# Mutating an antibody Fv against a Bacteroidota DUF2185 domain-containing protein

Target sequence: MTNRRNLKKLIFLILSIFGVFNSCQKTITKKFKESEKTVVFTTKFVVLENKEITSVYHYKEDNCWQFYSNDKFENYTEVAMLVGLGQIIKRDKTILEIADLPEGYFAFRKSKGEKWTIEKITD

Starting Fv: VH: QVQLVQSGAEVKKPGASVKVSCKAFGYNFLKYAIHWVRQAPGQGLEWVGWIGAKSGRTNYAQKFQGRVTMTRDTSISTAYMELSRLRSDDTAVYYCARRKRPGIWRFIWGQGTMVTVSS VL: DIQMTQSPSSVSASVGDRVTIACRASESIGNLLNWYQQRPGKAPQLLIYAASRLNSGVPSRFSGSGSGTDFTLTINSLQPEDFATYYCQQLTNGKWTFGGGTKLEIK

Here is the predicted structure of the unmutated complex.
Amino acid sequence: MTNRRNLKKLIFLILSIFGVFNSCQKTITKKFKESEKTVVFTTKFVVLENKEITSVYHYKEDNCWQFYSNDKFENYTEVAMLVGLGQIIKRDKTILEIADLPEGYFAFRKSKGEKWTIEKITD
Amino acid sequence: QVQLVQSGAEVKKPGASVKVSCKAFGYNFLKYAIHWVRQAPGQGLEWVGWIGAKSGRTNYAQKFQGRVTMTRDTSISTAYMELSRLRSDDTAVYYCARRKRPGIWRFIWGQGTMVTVSS
Amino acid sequence: DIQMTQSPSSVSASVGDRVTIACRASESIGNLLNWYQQRPGKAPQLLIYAASRLNSGVPSRFSGSGSGTDFTLTINSLQPEDFATYYCQQLTNGKWTFGGGTKLEIK
Repeated sequence: MTNRRNLKKLIFLILSIFGVFNSCQKTITKKFKESEKTVVFTTKFVVLENKEITSVYHYKEDNCWQFYSNDKFENYTEVAMLVGLGQIIKRDKTILEIADLPEGYFAFRKSKGEKWTIEKITD
Repeated sequence: QVQLVQSGAEVKKPGASVKVSCKAFGYNFLKYAIHWVRQAPGQGLEWVGWIGAKSGRTNYAQKFQGRVTMTRDTSISTAYMELSRLRSDDTAVYYCARRKRPGIWRFIWGQGTMVTVSS
Repeated sequence: DIQMTQSPSSVSASVGDRVTIACRASESIGNLLNWYQQRPGKAPQLLIYAASRLNSGVPSRFSGSGSGTDFTLTINSLQPEDFATYYCQQLTNGKWTFGGGTKLEIK
């Protein structure tokens, strides 16, 4: 009788802990519509120098995604790199926060972990 | 509206120099490099080089190294290409171009400047 | 500088024909390649970018293929307006090289 009460308490405790962990795991995670093999643009700063991604562009003209650090450049074609979308996500999962960014918009933040600000792309 | 407007046609003698201008309208001139391309009559396209509008840094095709000088004046949003020691085979239309977002593949072109080198 | 070898230099064809034009790069350029069409007396116009992507407003009879060093432009069912000169352009590291061009003439 005592052993069965102790077992029920232990099972209840385990189920309670499991329920709490399951609740913490139910955060909403956005997904890109594009596959992880989709080719996207970034820069040598992000890929080769491991600079953090602070702006993301989703272009209407070609549905292309572009990922930038704060680094300056005058001729994008000198620093441009093409990678798979999955490589960007693996590098920085916070990119998923704006996976639903509409075409024609960009998102920017001061640094990784900061809140994104979303604006319409203008030239 | 983004636009590149080039200087007018020029006629030069062999051995002279020519300086073609490319004035930018409708955008922040400092944000984009200016490329230069030429096409001789009945011939193909040749890239001459590019200039960074902000820094003035240049990159020339090997064929033109030592004869071309690219400059810019940021106060009037204008890029320049000067070609020295002209020869008859430098006769061509010279174009400036700026990258068109998005990507790296598309460009906005100037209207072209005809340079004729003849005795 | 990267060299671009374009072939053939000219081709004679009839309306309705299929035409294939080739470009070869002296070293790998990935997919950093454009195709342009130039009609007589007009500026070059972009047809294909990133080796295989159609530019806006370009008819679907145009297609591009290849990566690395070998690239092909294909025109299916030629139309009268397609008789022009075609150029490839490589854009690796901000430097450009154009192919020598292919003049497509009506037979």

The target site combined a strand surface (including Phe41, Tyr59, Gln66, Ala80 and Leu82), an acidic loop (Glu61 and Asp62), and a loop-to-helix stretch from Glu74 to Glu78. Numbering is sequential along each chain rather than by an antibody scheme.

All structures and outcomes here came from computation, not measurement. Each variant was built on, and compared with, the best design so far: the incumbent.

## CDR-H3 and CDR-L2 at Tyr76 and Glu61 of the target

Heavy-chain R99S replaced an arginine that rested against target Tyr76. Predicted affinity increased, and this variant became the incumbent. Ser99 made no lasting target contact, while light-chain Leu32 gained one with target Ala80. Removing bulk may have let the neighboring loops settle better.

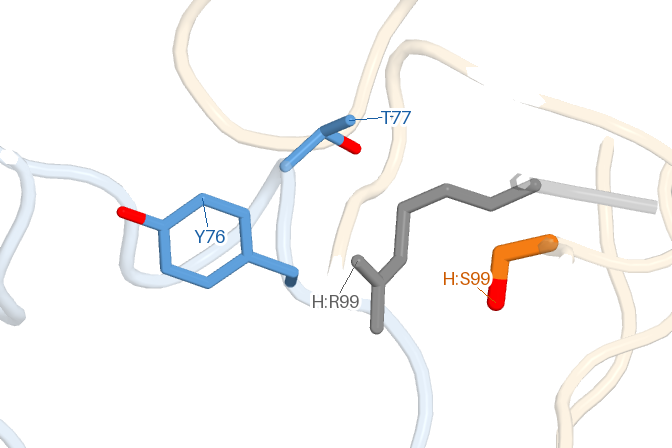
Heavy-chain R99S near target Tyr76 and Thr77, with the old side chain gray, the new one orange and target residues blue. Each close-up shows one of several predicted models, with close polar atoms joined by dashes; the text goes by what most predictions agree on, which may be fewer bonds.

Light-chain S56H changed a serine that only grazed target Glu61. Predicted affinity held about steady, so the incumbent stayed. His56 lay against Glu61, and the heavy-chain Pro102 backbone gained a hydrogen bond to target Gln66, but these additions brought no evident benefit.

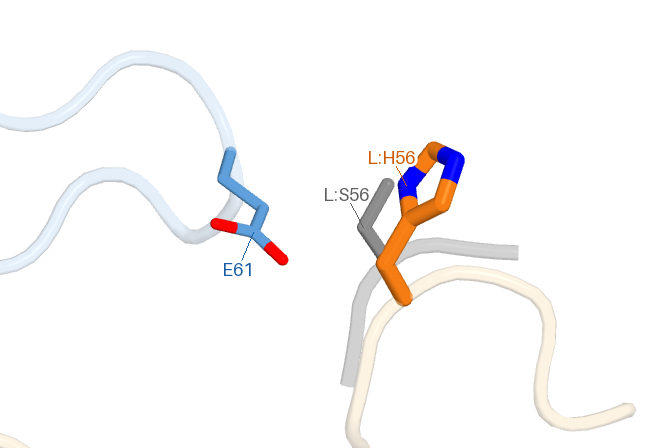
Light-chain S56H beside target Glu61.

## CDR-H2 at target Glu74

Heavy-chain G52E put a glutamate where glycine had lightly brushed target Glu74. Predicted affinity decreased, and the mutation was dropped. Glu52 pressed against Glu74 and also lay near target Glu78, while heavy-chain Ser55 lost a hydrogen bond to Glu74 and heavy-chain Trp50 came away from target Asn75. Repulsion among the carboxylates was the likely cause.

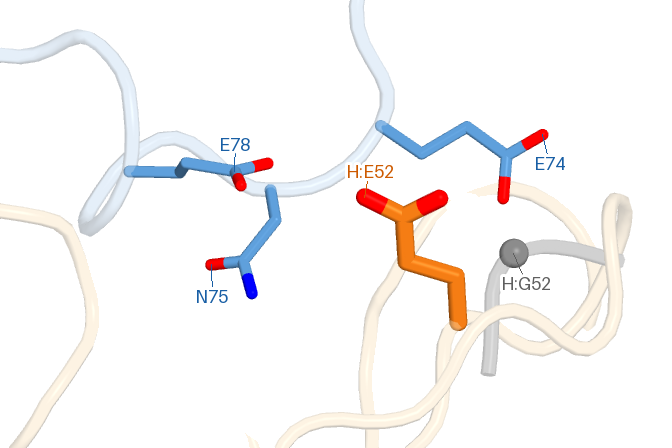
Heavy-chain G52E with target Glu74, Asn75 and Glu78.

## CDR-H3 and CDR-L1 across the site

Heavy-chain I104G removed a side chain that leaned on target Tyr76 and Thr77. The result was an increase in predicted affinity and a new incumbent, R99S/I104G. Gly104 hardly reached those residues, and some packing was lost elsewhere. However, heavy-chain Arg101 gained a salt bridge to target Asp62, and the heavy-chain Gly103 backbone hydrogen-bonded to target Gln66. Glycine's small size and flexibility plausibly let the loop reach these polar partners.

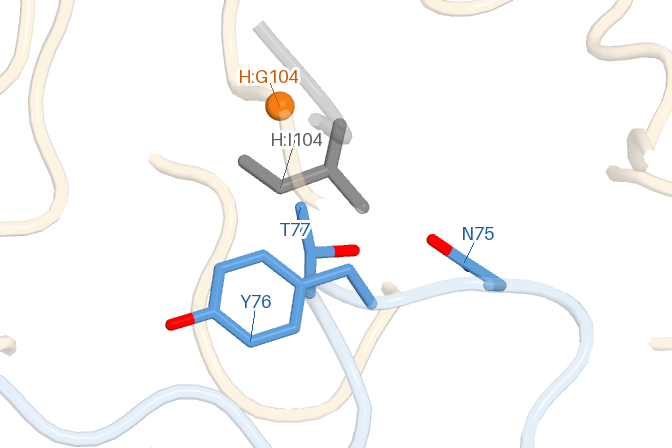
Heavy-chain I104G beside target Asn75, Tyr76 and Thr77.

The next variant paired heavy-chain S99R with light-chain N31L. Ser99 had no stable target partner, and Asn31 touched target Leu82. The pair decreased predicted affinity and was set aside. Arg99 hydrogen-bonded to target Asn75 and Thr77 and lay against Tyr76, while Leu31 met target Val39 instead of Leu82. These contacts did not explain the decrease, and neither mutation could be blamed alone.

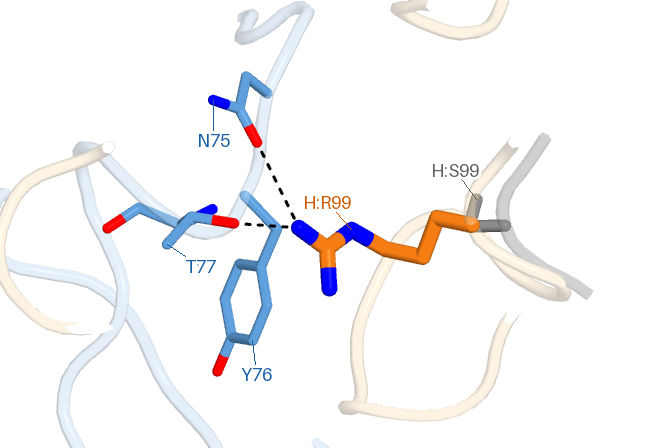
Heavy-chain S99R with target Asn75, Tyr76 and Thr77.

Heavy-chain R101Y replaced an arginine that lay against target Tyr59, formed a salt bridge with Asp62 and hydrogen-bonded to Gln66. Predicted affinity decreased, leaving the incumbent in place. Tyr101 preserved only the Tyr59 contact. A new salt bridge from heavy-chain Lys100 to target Glu61 apparently could not make up for arginine's polar interactions.

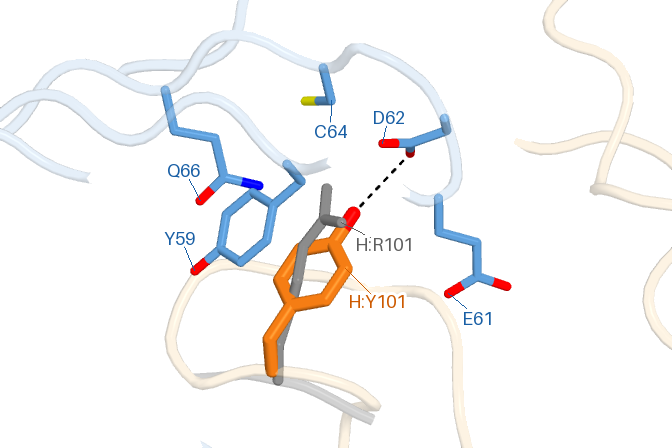
Heavy-chain R101Y among target Tyr59, Glu61, Asp62 and Gln66.

Heavy-chain R101I exchanged the same arginine, with the same partners, for a branched aliphatic residue. This too decreased predicted affinity, so Arg101 stayed. Ile101 touched target Tyr59 but could not bond to Asp62 or Gln66. Together, the two variants suggested that packing alone was insufficient beside the acidic loop.

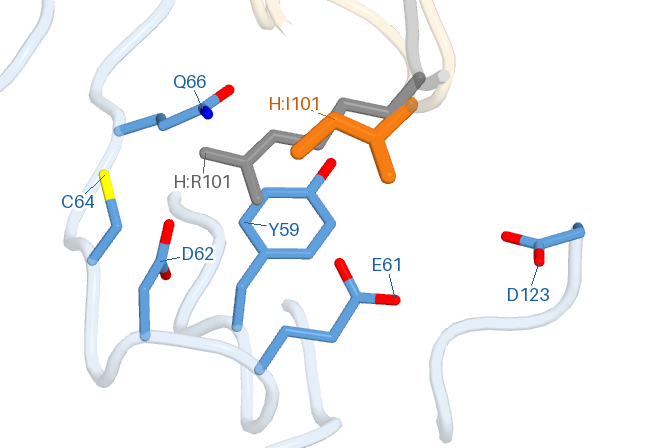
Heavy-chain R101I among target Tyr59, Glu61, Asp62 and Gln66.

Heavy-chain R101K/G104E altered that arginine along with the glycine skimming target Tyr76 and Thr77. A decrease in predicted affinity followed, and neither mutation was kept. Lys101 retained target Tyr59 and paired with Glu61, but lacked the bonds to Asp62 and Gln66. Glu104 brought negative charge close to target Glu61 and Asp62. Repulsion, lost flexibility or lysine's more limited hydrogen bonding could each have contributed.

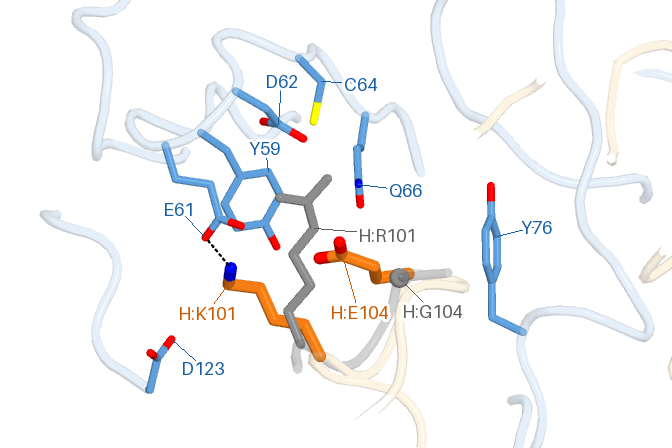
Heavy-chain R101K/G104E with target Tyr59, Glu61, Asp62, Gln66 and Tyr76.

Heavy-chain S99R/W105L changed a serine without a steady partner and a tryptophan spanning target Phe41, Tyr76, Ala80 and Leu82. Predicted affinity increased greatly, and both mutations entered the incumbent. Arg99 again hydrogen-bonded to target Asn75 and Thr77 and touched Tyr76. Leu105 kept only Phe41, but light-chain Leu32 now covered target Ala80 and Leu82, and heavy-chain Arg101 added a salt bridge to target Glu61. The smaller leucine may have made room for both chains to fit more closely, although W105L was never tested alone.

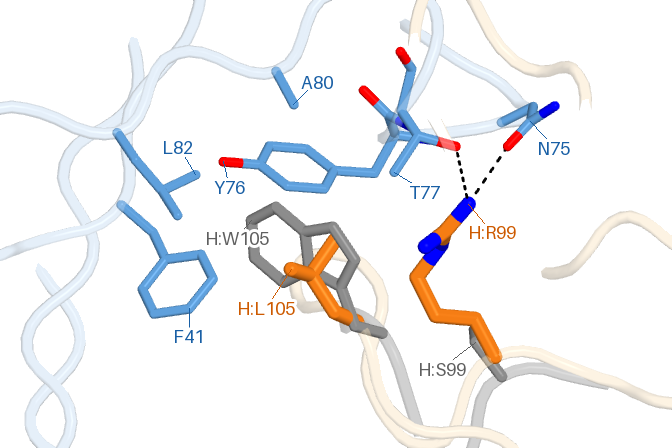
Heavy-chain S99R/W105L with target Phe41, Asn75, Tyr76, Thr77, Ala80 and Leu82.

Heavy-chain R99P then replaced the restored arginine, which engaged target Asn75, Tyr76 and Thr77. Predicted affinity was essentially unchanged, and the incumbent kept Arg99. Pro99 had no persistent target contact, and backbone hydrogen bonds from heavy-chain Gly103 to target Gln66 and from light-chain Gly94 to target Asn75 disappeared. As with R99S, arginine's contacts seemed to be worth less than they looked.

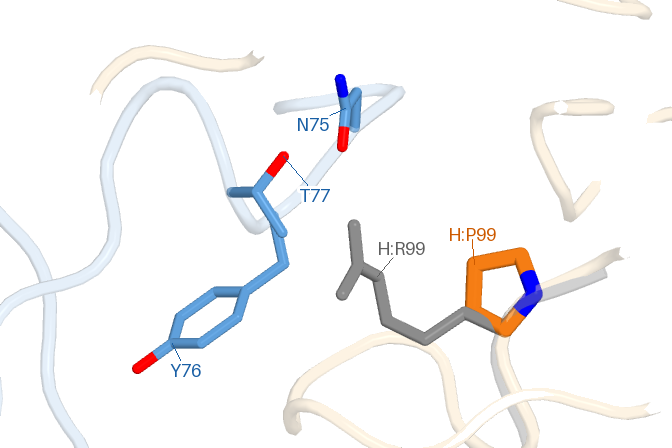
Heavy-chain R99P near target Asn75, Tyr76 and Thr77.

## CDR-L3 around target Thr77

Light-chain G94T added a branched side chain to a glycine whose backbone hydrogen-bonded to target Asn75 and to the main chain of target Thr77. Predicted affinity decreased sharply, and the variant was discarded. Thr94 rested on Thr77 without either bond. The Fv shifted, and heavy-chain Lys54 and Ser55 lost their backbone bonds to target Glu74. There was probably no room for this side chain in the original pose.

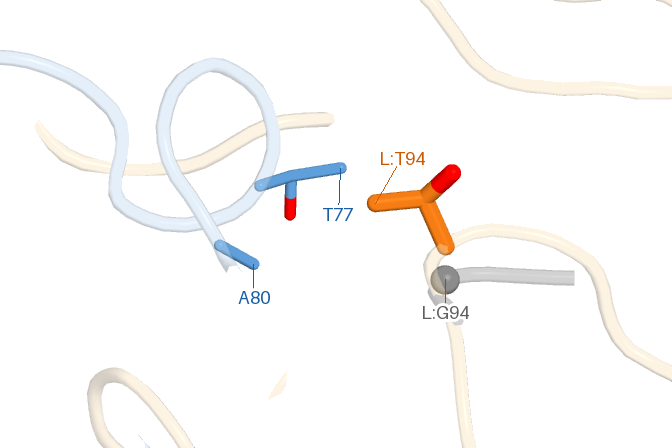
Light-chain G94T near target Thr77 and Ala80, with the old binder overlaid on the new pose.

Light-chain T92L/G94Q changed the same glycine plus a threonine in glancing contact with target Thr77. It also produced a large decrease in predicted affinity and was not retained. Leu92 scarcely reached target Leu82, while Gln94 traded the backbone bonds for packing against target Thr77 and Ala80. The pose moved again, disrupting bonds to target Glu74. The resemblance to G94T pointed to the loss of glycine, though a contribution from T92L remained possible.

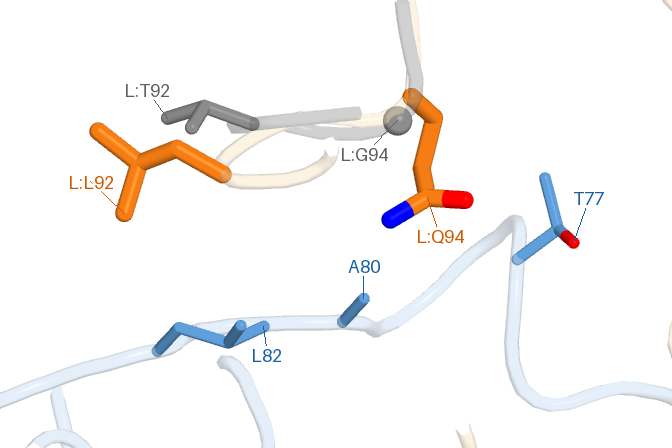
Light-chain T92L/G94Q near target Thr77, Ala80 and Leu82, with the old binder overlaid on the new pose.

Light-chain N93K replaced an asparagine that hydrogen-bonded to target Lys44 and, backbone to backbone, to target Thr77. Little changed in predicted affinity, so Asn93 remained. Lys93 lost the Lys44 bond but preserved the backbone one, and the light-chain Leu91 backbone gained a bond to Thr77. The main chain likely mattered more here than the side chain.

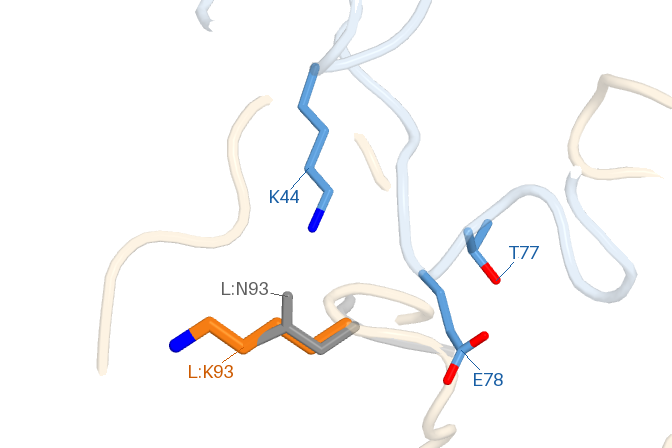
Light-chain N93K with target Lys44, Thr77 and Glu78.

## The tip of CDR-H2

Heavy-chain S55H swapped out a serine that bonded to target Glu74 through both backbone and side chain. Predicted affinity stayed about level, and the incumbent stood. His55 only brushed Glu74, and heavy-chain Lys54 lost its backbone bond there. A new salt bridge from heavy-chain Arg57 to that glutamate may have compensated.

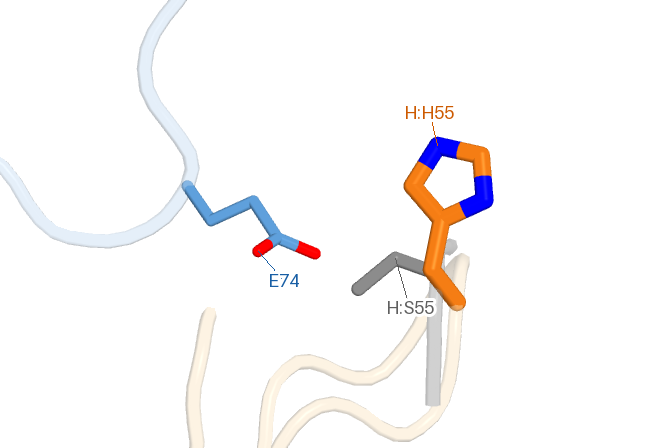
Heavy-chain S55H beside target Glu74.

## The whole interface

The best design overall came from the S99R/W105L variant. With position 99 back to arginine, it differed from the start only by heavy-chain I104G/W105L. Its predicted affinity was far higher than the start's, and its interface was modelled with confidence.

Final Fv: VH: QVQLVQSGAEVKKPGASVKVSCKAFGYNFLKYAIHWVRQAPGQGLEWVGWIGAKSGRTNYAQKFQGRVTMTRDTSISTAYMELSRLRSDDTAVYYCARRKRPGGLRFIWGQGTMVTVSS VL: DIQMTQSPSSVSASVGDRVTIACRASESIGNLLNWYQQRPGKAPQLLIYAASRLNSGVPSRFSGSGSGTDFTLTINSLQPEDFATYYCQQLTNGKWTFGGGTKLEIK

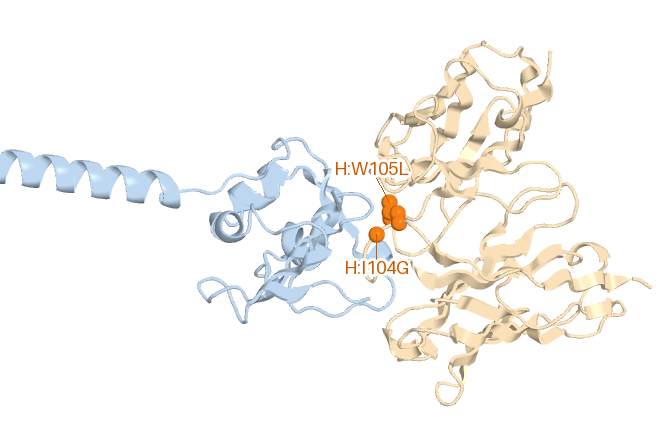
The final complex, with the target pale blue, the binder pale orange and side chains that differ from the start as orange spheres.

At the target's acidic loop, the predictions favored positive charge: heavy-chain Arg101 outperformed tyrosine and isoleucine, and in the final model both it and heavy-chain Arg106 paired with target Glu61 and Asp62. They also favored a compact CDR-H3 tip, with glycine at heavy-chain 104. In the best combination, heavy-chain Leu105 covered target Phe41, leaving target Ala80 and Leu82 to light-chain Leu32. At target Thr77, they favored close backbone contact through light-chain Gly94.

Heavy-chain positions 55 and 99 and light-chain positions 56 and 93 tolerated the single mutations tried. The changes to avoid, by these predictions, were a side chain at light-chain 94, an uncharged residue at heavy-chain 101, and negative charge facing the target's carboxylates, at heavy-chain 52 and possibly 104.